The target is a Tai4 family T6SS amidase immunity protein from an unclassified Pantoea.

Target sequence: MFSNWLLNRCAGKVSSDKAFTDDAFKSASVWLEASHLPVDAFSEGDRLIDDYLKMDLTGSIAGNFGMLKCTLLSQCQDAETVYRKYSASHEPD

Starting nanobody, numbered sequentially like the target: DVQLQESGGGLVQAGGSLRLSCAASGSVDSIYIIGWWRQAPGKEREFVARILFTGEIRLADSVKGRFTISIDSAENTLALQMNRLKPEDTAVYYCFADLDRFYWGQGTQVTVSS

In silico complex, binder last:
Amino acid sequence: MFSNWLLNRCAGKVSSDKAFTDDAFKSASVWLEASHLPVDAFSEGDRLIDDYLKMDLTGSIAGNFGMLKCTLLSQCQDAETVYRKYSASHEPD
Amino acid sequence: DVQLQESGGGLVQAGGSLRLSCAASGSVDSIYIIGWWRQAPGKEREFVARILFTGEIRLADSVKGRFTISIDSAENTLALQMNRLKPEDTAVYYCFADLDRFYWGQGTQVTVSS
């Protein structure tokens, strides 16, 4: 759920198309509502998104790599660390 | 580019009522979640009530039946009607909006004396 929120939230931030960004942010809000994580987890998630979107992915291929950054972010260890930090305060038996 | 301003807090005796308002200004296009959180001294901020973009309302169990959340479409303000207030409702109440990021108001103090 948290990785899906990261992906949808990030995707909304990298696009300038209003219909797409509206769909992406709506989809993110649904994942947030389903997650049972405290709001602070998503505040840290937004910070992480901003950090990843600042990356300079230089290489032999020119282009806008916003969606690559979003997919890397959604699967990265930093995202798992944020999830574990806030899910640990609600540890099951 | 979005600013939230709460009003309506104050001191009230147990059993009394208060109505909080939140006005949004700036580029308020699409709000996906709008609502109220509160923070009592020495505690973490906790959920009170919110309205989702679908119009679905959720309230925390501790306030169900006592608090009502609504939007005043004429004034474009979020309201929280708080009835049968208890000392444990004492907190700073924050307006919250989720658009492209989280926006928080500065908070309004609600104090319920016994």

All structures and binding effects here are computed rather than measured, and they may be mistaken.

## Design 1: D100W and F102Y

Should D100W with F102Y be avoided?

Prediction: Yes, binding drops sharply. In the starting binder's CDR3, Asp100 rests against target Phe25, while Phe102 sits against the hydrophobic target residues Leu32, Val39 and Phe42. The variant has no reliable pose, and neither mutation can be singled out. The starting binder remains the incumbent.

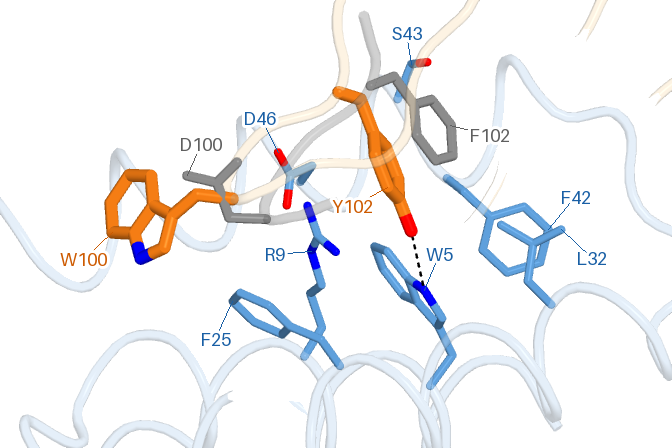
D100W and F102Y near target Phe25, Leu32 and Phe42, with old side chains gray, new ones orange and target residues blue. The close-ups each come from a single predicted structure, whose polar contacts are dashed; the description keeps to bonds found in a majority of the models.

## Design 2: L52F

How does L52F compare with the incumbent in affinity?

Prediction: It outperforms the incumbent and replaces it. In CDR2, Leu52 touches only target Glu33, whereas Phe52 also reaches Ser29 and Val30. The broad ring probably covers more of this helix surface.

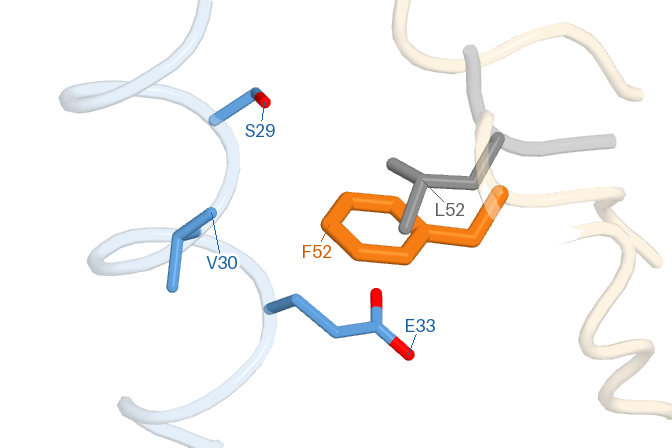
L52F beside target Ser29, Val30 and Glu33.

## Design 3: Y32H

Is Y32H a downgrade?

Prediction: No, essentially a lateral move. In CDR1, His32 keeps the packing of Tyr32 against target Phe25, Lys26 and Ser29 but loses its hydrogen bond to the Asp22 backbone. That bond seems dispensable. The incumbent stays.

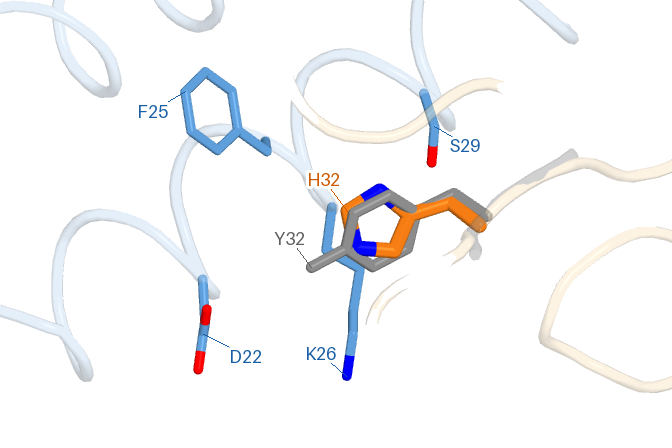
Y32H among target Asp22, Phe25, Lys26 and Ser29.

## Design 4: F53E

Following F53E, how does the binder compare with the incumbent?

Prediction: It binds far worse, with no dependable pose. Phe53 in CDR2 lies against target Lys26 and Val30. A glutamate might seem a natural partner for lysine, but the ring's nonpolar contact probably matters more. The mutation is dropped.

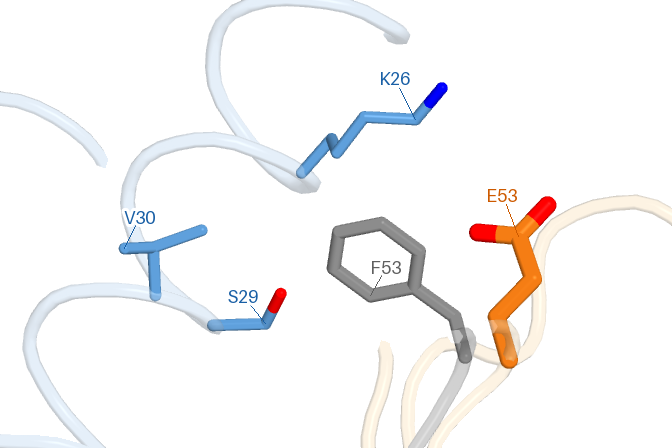
F53E laid onto the earlier pose, near target Lys26, Ser29 and Val30.

## Design 5: F52Y and D100W

Would F52Y with D100W leave the binder binding any differently?

Prediction: Yes, far more weakly. Binder Tyr52 keeps the contact with target Glu33 but loses those with Ser29 and Val30. Binder Trp100 touches target Phe25, as the aspartate does, so its bulk brings no new partner. Neither mutation is kept.

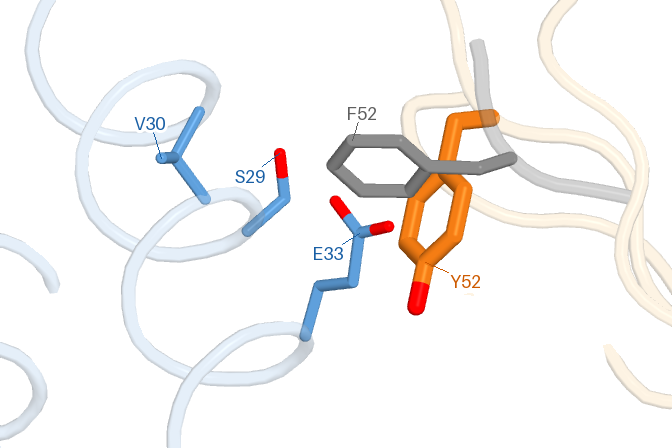
F52Y near target Ser29, Val30 and Glu33.

## Design 6: F52Y

After F52Y alone, does the binder hold the target more or less avidly?

Prediction: Less avidly, it seems. Binder Tyr52 forms hydrogen bonds to the backbone of target Ser29 and Val30 but no longer packs against Val30. Those bonds may not repay the cost of taking a hydroxyl out of water. The drop is smaller than in design 5, suggesting that D100W adds its own penalty there. Phe52 stays.

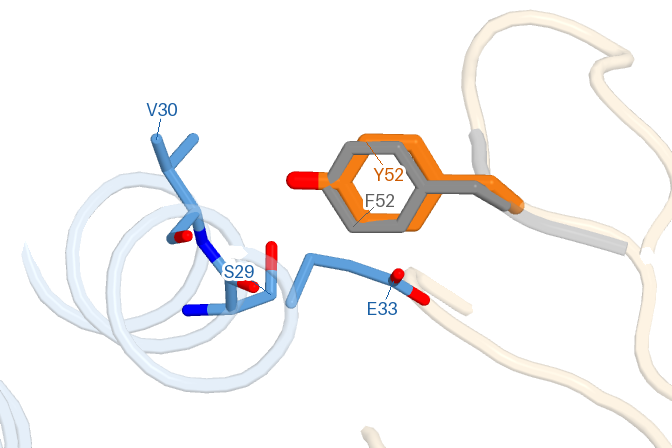
F52Y beside target Ser29, Val30 and Glu33.

## Design 7: F102K

Should F102K be avoided?

Prediction: Yes, binding falls steeply, and no convincing pose emerges. A flexible, charged lysine is probably a poor substitute for the binder's ring against target Leu32, Val39 and Phe42. The incumbent stands.

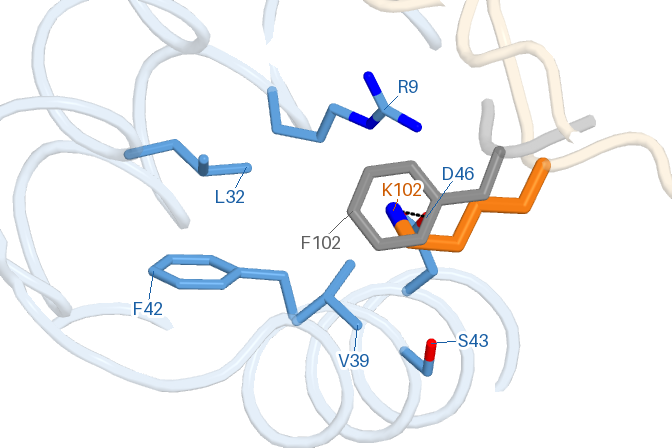
F102K near target Leu32, Val39, Phe42 and Asp46.

## Design 8: R101W

How does the affinity of R101W compare with the incumbent's?

Prediction: It falls short. Arg101 in CDR3 only grazes target Arg9 and Asp46, while Trp101 lies against Asp46 and Asp50. The added contact puts a largely nonpolar ring beside two acids, where a positive charge may fit better. Binder Phe47 and Arg58 also lose touch with target Asp93. Arg101 stays.

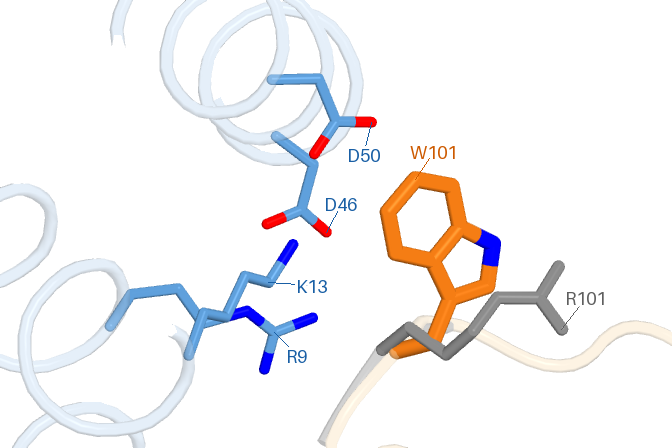
R101W near target Arg9, Lys13, Asp46 and Asp50.

## Design 9: R50K

Should R50K be considered a downgrade?

Prediction: No, an upgrade. In CDR2, Lys50 preserves the arginine's salt bridge with target Glu33 and adds a hydrogen bond to the Asp93 backbone. A close approach between binder Glu56 and target Glu33, both negative, also disappears. Either change could contribute, and this design becomes the incumbent.

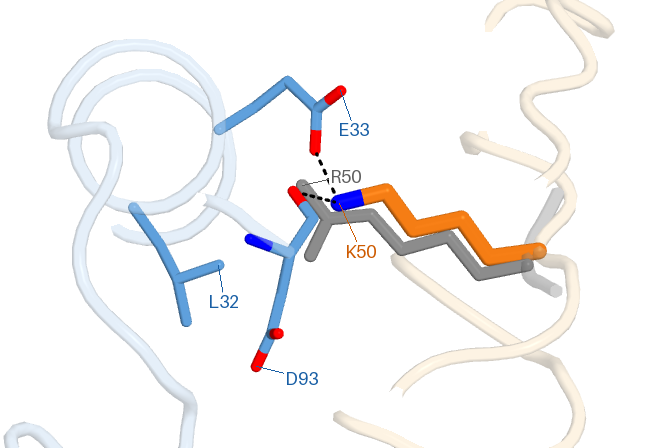
R50K with target Leu32, Glu33 and Asp93.

## Design 10: R58E

Following R58E, how well does the binder bind?

Prediction: Worse than the incumbent. Arg58 in CDR2 makes a salt bridge with target Glu33 and a hydrogen bond to the Asp93 backbone. Glu58 loses both and sits near Glu33, which probably repels it. Binder Trp37, Phe47 and Lys50 also let go of Asp93. The mutation is discarded.

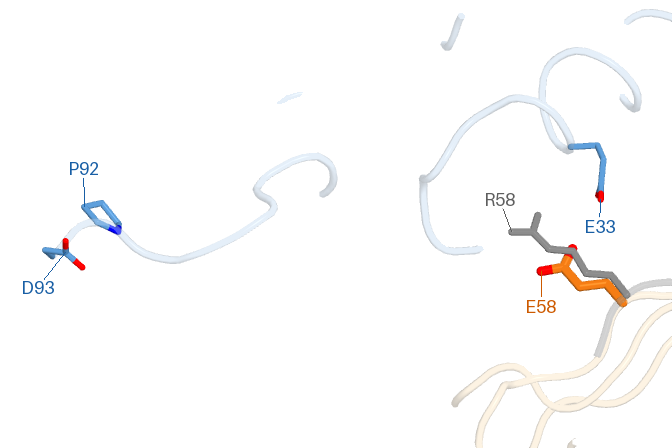
R58E near target Glu33, Pro92 and Asp93.

## Design 11: F53Q

Would F53Q make any difference to binding?

Prediction: Yes, it becomes much weaker. The pose shifts, and binder Gln53 merely brushes target Lys18 in place of the ring's contacts with Lys26 and Val30. Since an uncharged replacement also fares badly, the loss with F53E probably involves more than charge. Phe53 stays.

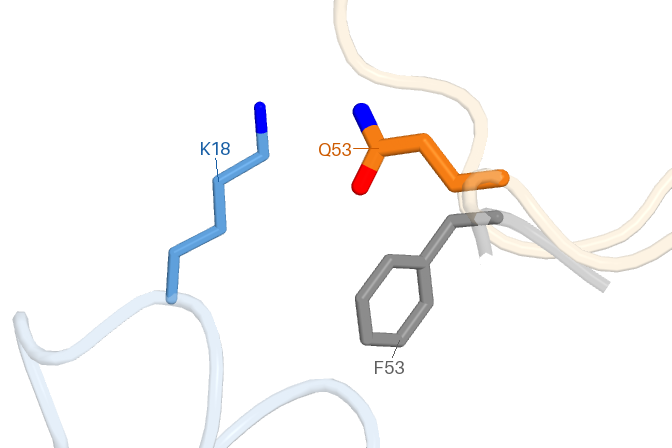
F53Q near target Lys18, with the old binder laid onto the new pose.

## Design 12: Y32E

After Y32E, is binding more or less avid?

Prediction: Less avid, it seems. Binder Glu32 still lies against target Phe25, Lys26 and Ser29, but it loses the hydrogen bond to the Asp22 backbone and brings a negative charge near that aspartate. Histidine gives up the same bond without an evident cost, so repulsion or the missing ring is the likelier cause. The incumbent is unchanged.

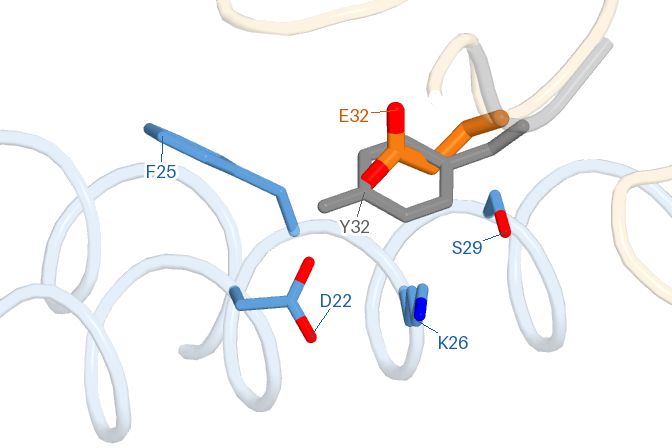
Y32E among target Asp22, Phe25, Lys26 and Ser29.

## Design 13: F102A

Is F102A a mutation to avoid?

Prediction: Yes, binding drops heavily. Binder Ala102 makes a backbone hydrogen bond to target Asp46 but loses the contacts with Leu32, Val39 and Phe42. A methyl group is presumably too small to cover that hydrophobic patch. Phe102 stays.

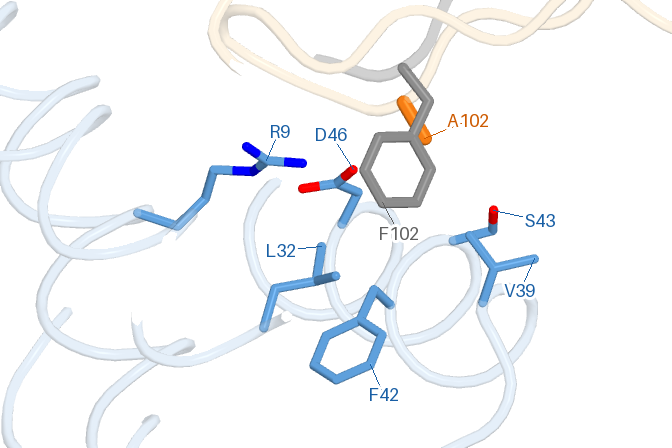
F102A near target Leu32, Val39, Phe42 and Asp46.

## Design 14: V28I and Y32H

How does V28I with Y32H compare with the incumbent in affinity?

Prediction: It comes out ahead and becomes the incumbent. In CDR1, neither Val28 nor Ile28 touches the target consistently. Binder His32 retains the tyrosine's packing and trades the hydrogen bond to target Asp22 for bonds to Ser29 and the Phe25 backbone. Binder Asp98 also gains a bond to Ser29.

This polar network may explain the gain, but neither mutation can take sole credit. Y32H alone makes little predicted difference in design 3, before R50K, and V28I is not tested alone.

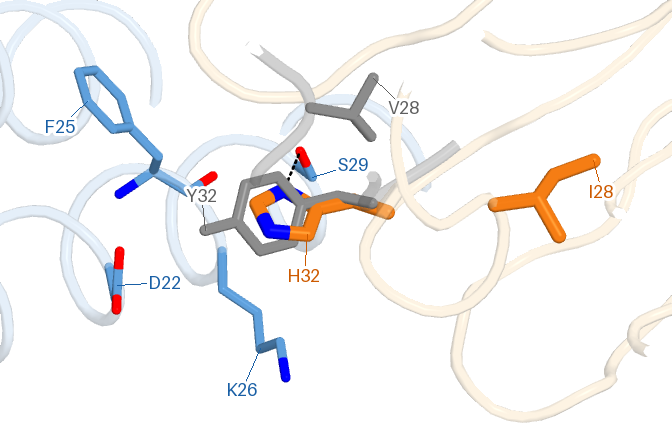
V28I and Y32H, shown with target Asp22, Phe25, Lys26 and Ser29.

## Design 15: L99Y and D100M

Does L99Y with D100M count as a downgrade?

Prediction: Yes, a large one. In CDR3, Leu99 lightly touches target Arg9, Phe25 and Ser29, while Tyr99 finds no lasting partner. Met100 contacts target Phe25 just as Asp100 does. Binder His32 loses both hydrogen bonds, suggesting that the pair disturbs the neighboring network. Their separate effects are unknown, and neither is kept.

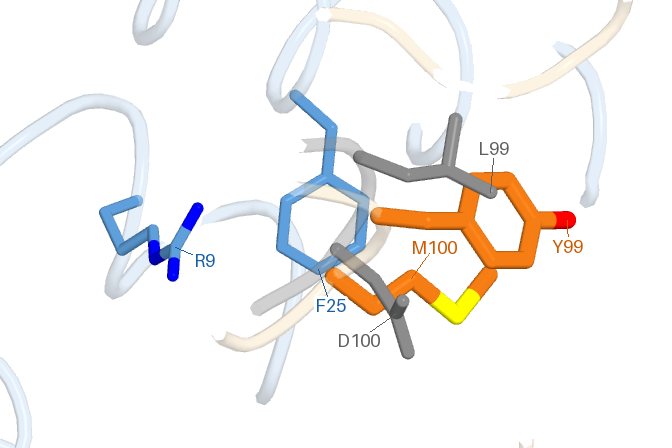
L99Y and D100M near target Arg9 and Phe25.

## Design 16: R101W

Following R101W on the present incumbent, how does binding compare?

Prediction: It is far worse. Binder Trp101 again turns a glancing contact with target Asp46 into a fuller one, but binder His32 and Asp98 lose their hydrogen bonds to target Ser29, and His32 its bond to Phe25. This disruption may explain why the drop is greater than in design 8. Arg101 is retained.

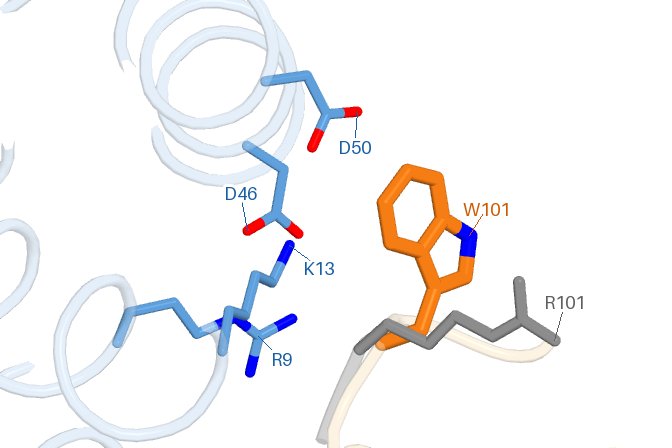
R101W near target Arg9, Lys13, Asp46 and Asp50.

## Design 17: F102L

Would F102L leave the binder binding any differently?

Prediction: Yes, much more weakly. Binder Leu102 touches target Phe42 and Ser43 and makes a backbone hydrogen bond to Asp46, but it misses Leu32 and Val39. Hydrophobicity alone appears insufficient without phenylalanine's reach and flat shape. The incumbent holds.

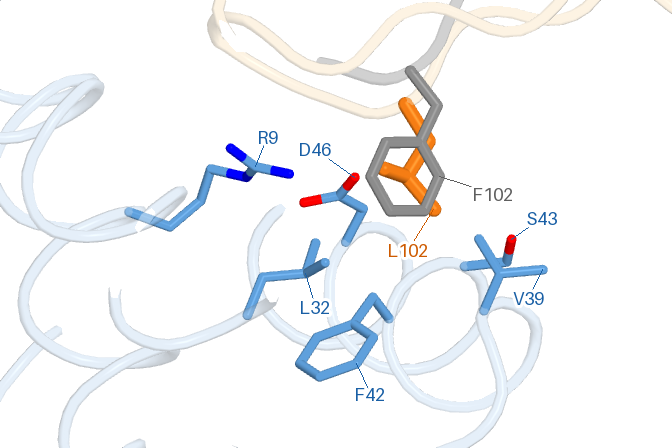
F102L near target Leu32, Val39, Phe42, Ser43 and Asp46.

## Design 18: F53G

After F53G, does the binder grip more or less avidly?

Prediction: Far less avidly, it seems. With no side chain to meet target Lys26 and Val30, binder Gly53 only skims Asp22. The pose shifts, carrying binder His32 toward target Thr21 and Asp22. As with F53Q, this suggests that the ring holds the binder in position. The mutation is dropped.

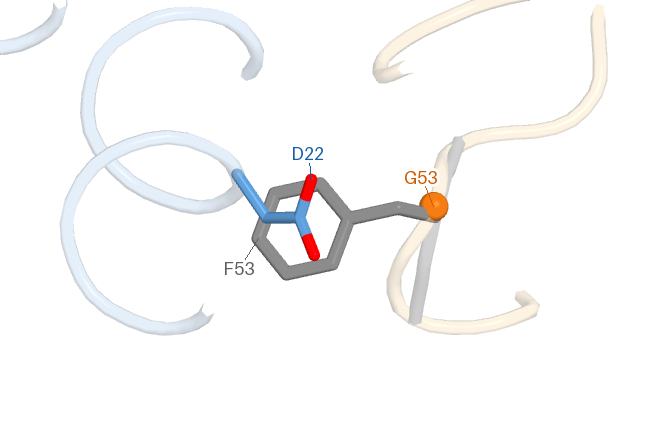
F53G near target Asp22, with the old binder laid onto the new pose.

## Design 19: D98P

Should D98P be avoided?

Prediction: Yes, binding falls sharply, and no trustworthy pose is found. Asp98 in CDR3 forms a salt bridge with target Arg9 and a hydrogen bond to Ser29. Proline's side chain can make neither, and its rigid ring may also distort the loop. The incumbent stays.

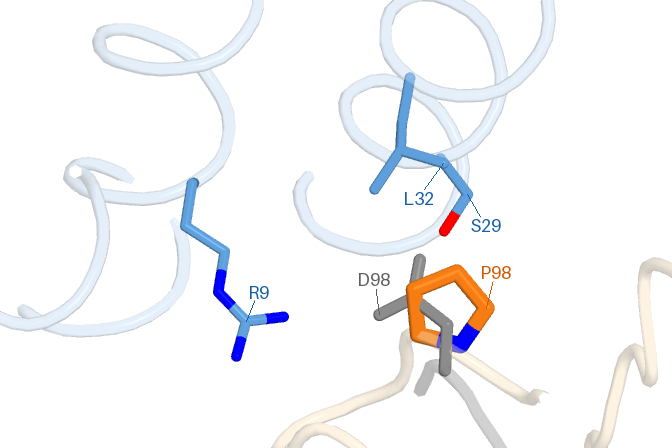
D98P near target Arg9, Ser29 and Leu32.

## The resulting binder

The best overall is design 14, which carries V28I, Y32H, R50K and L52F. It is predicted to bind far better than the starting nanobody, and its interface is modelled with confidence.

Final sequence: DVQLQESGGGLVQAGGSLRLSCAASGSIDSIHIIGWWRQAPGKEREFVAKIFFTGEIRLADSVKGRFTISIDSAENTLALQMNRLKPEDTAVYYCFADLDRFYWGQGTQVTVSS

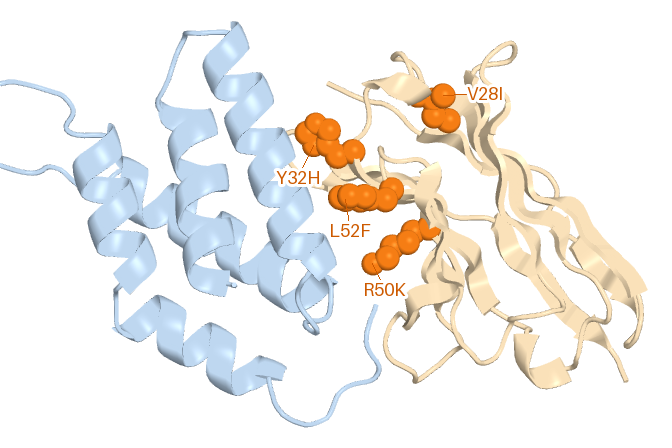
The whole final complex, with the target pale blue, the binder pale orange and side chains that differ from the start as orange spheres.

## What this target wants

The predictions favor phenylalanine at three binder positions. Phe102 covers target Leu32, Val39 and Phe42, with framework Trp37 and Trp104 also touching Val39. Phe53 lies against target Lys26 and Val30, and Phe52 spans Ser29, Val30 and Glu33. Every replacement tried at 53 or 102 brings a large predicted loss, although F102Y is only seen in a pair. At 52, phenylalanine is preferred to both leucine and tyrosine.

Around these rings, the predictions favor complementary charges and well-placed hydrogen bonds. On the acidic side, binder Lys50 pairs with target Glu33, and both Lys50 and Arg58 bond to the Asp93 backbone. Binder Asp98 pairs with target Arg9 and bonds to Ser29. Binder position 32 suits a ring against target Phe25, Lys26 and Ser29, with histidine and its hydrogen bonds favored in the company of Ile28.

The models argue against acids at binder positions 32 and 58, near target Asp22 and Glu33, and against proline at 98. They also disfavor the bulky replacements tried at binder positions 99 to 101, which add little useful contact and can disturb hydrogen bonds elsewhere.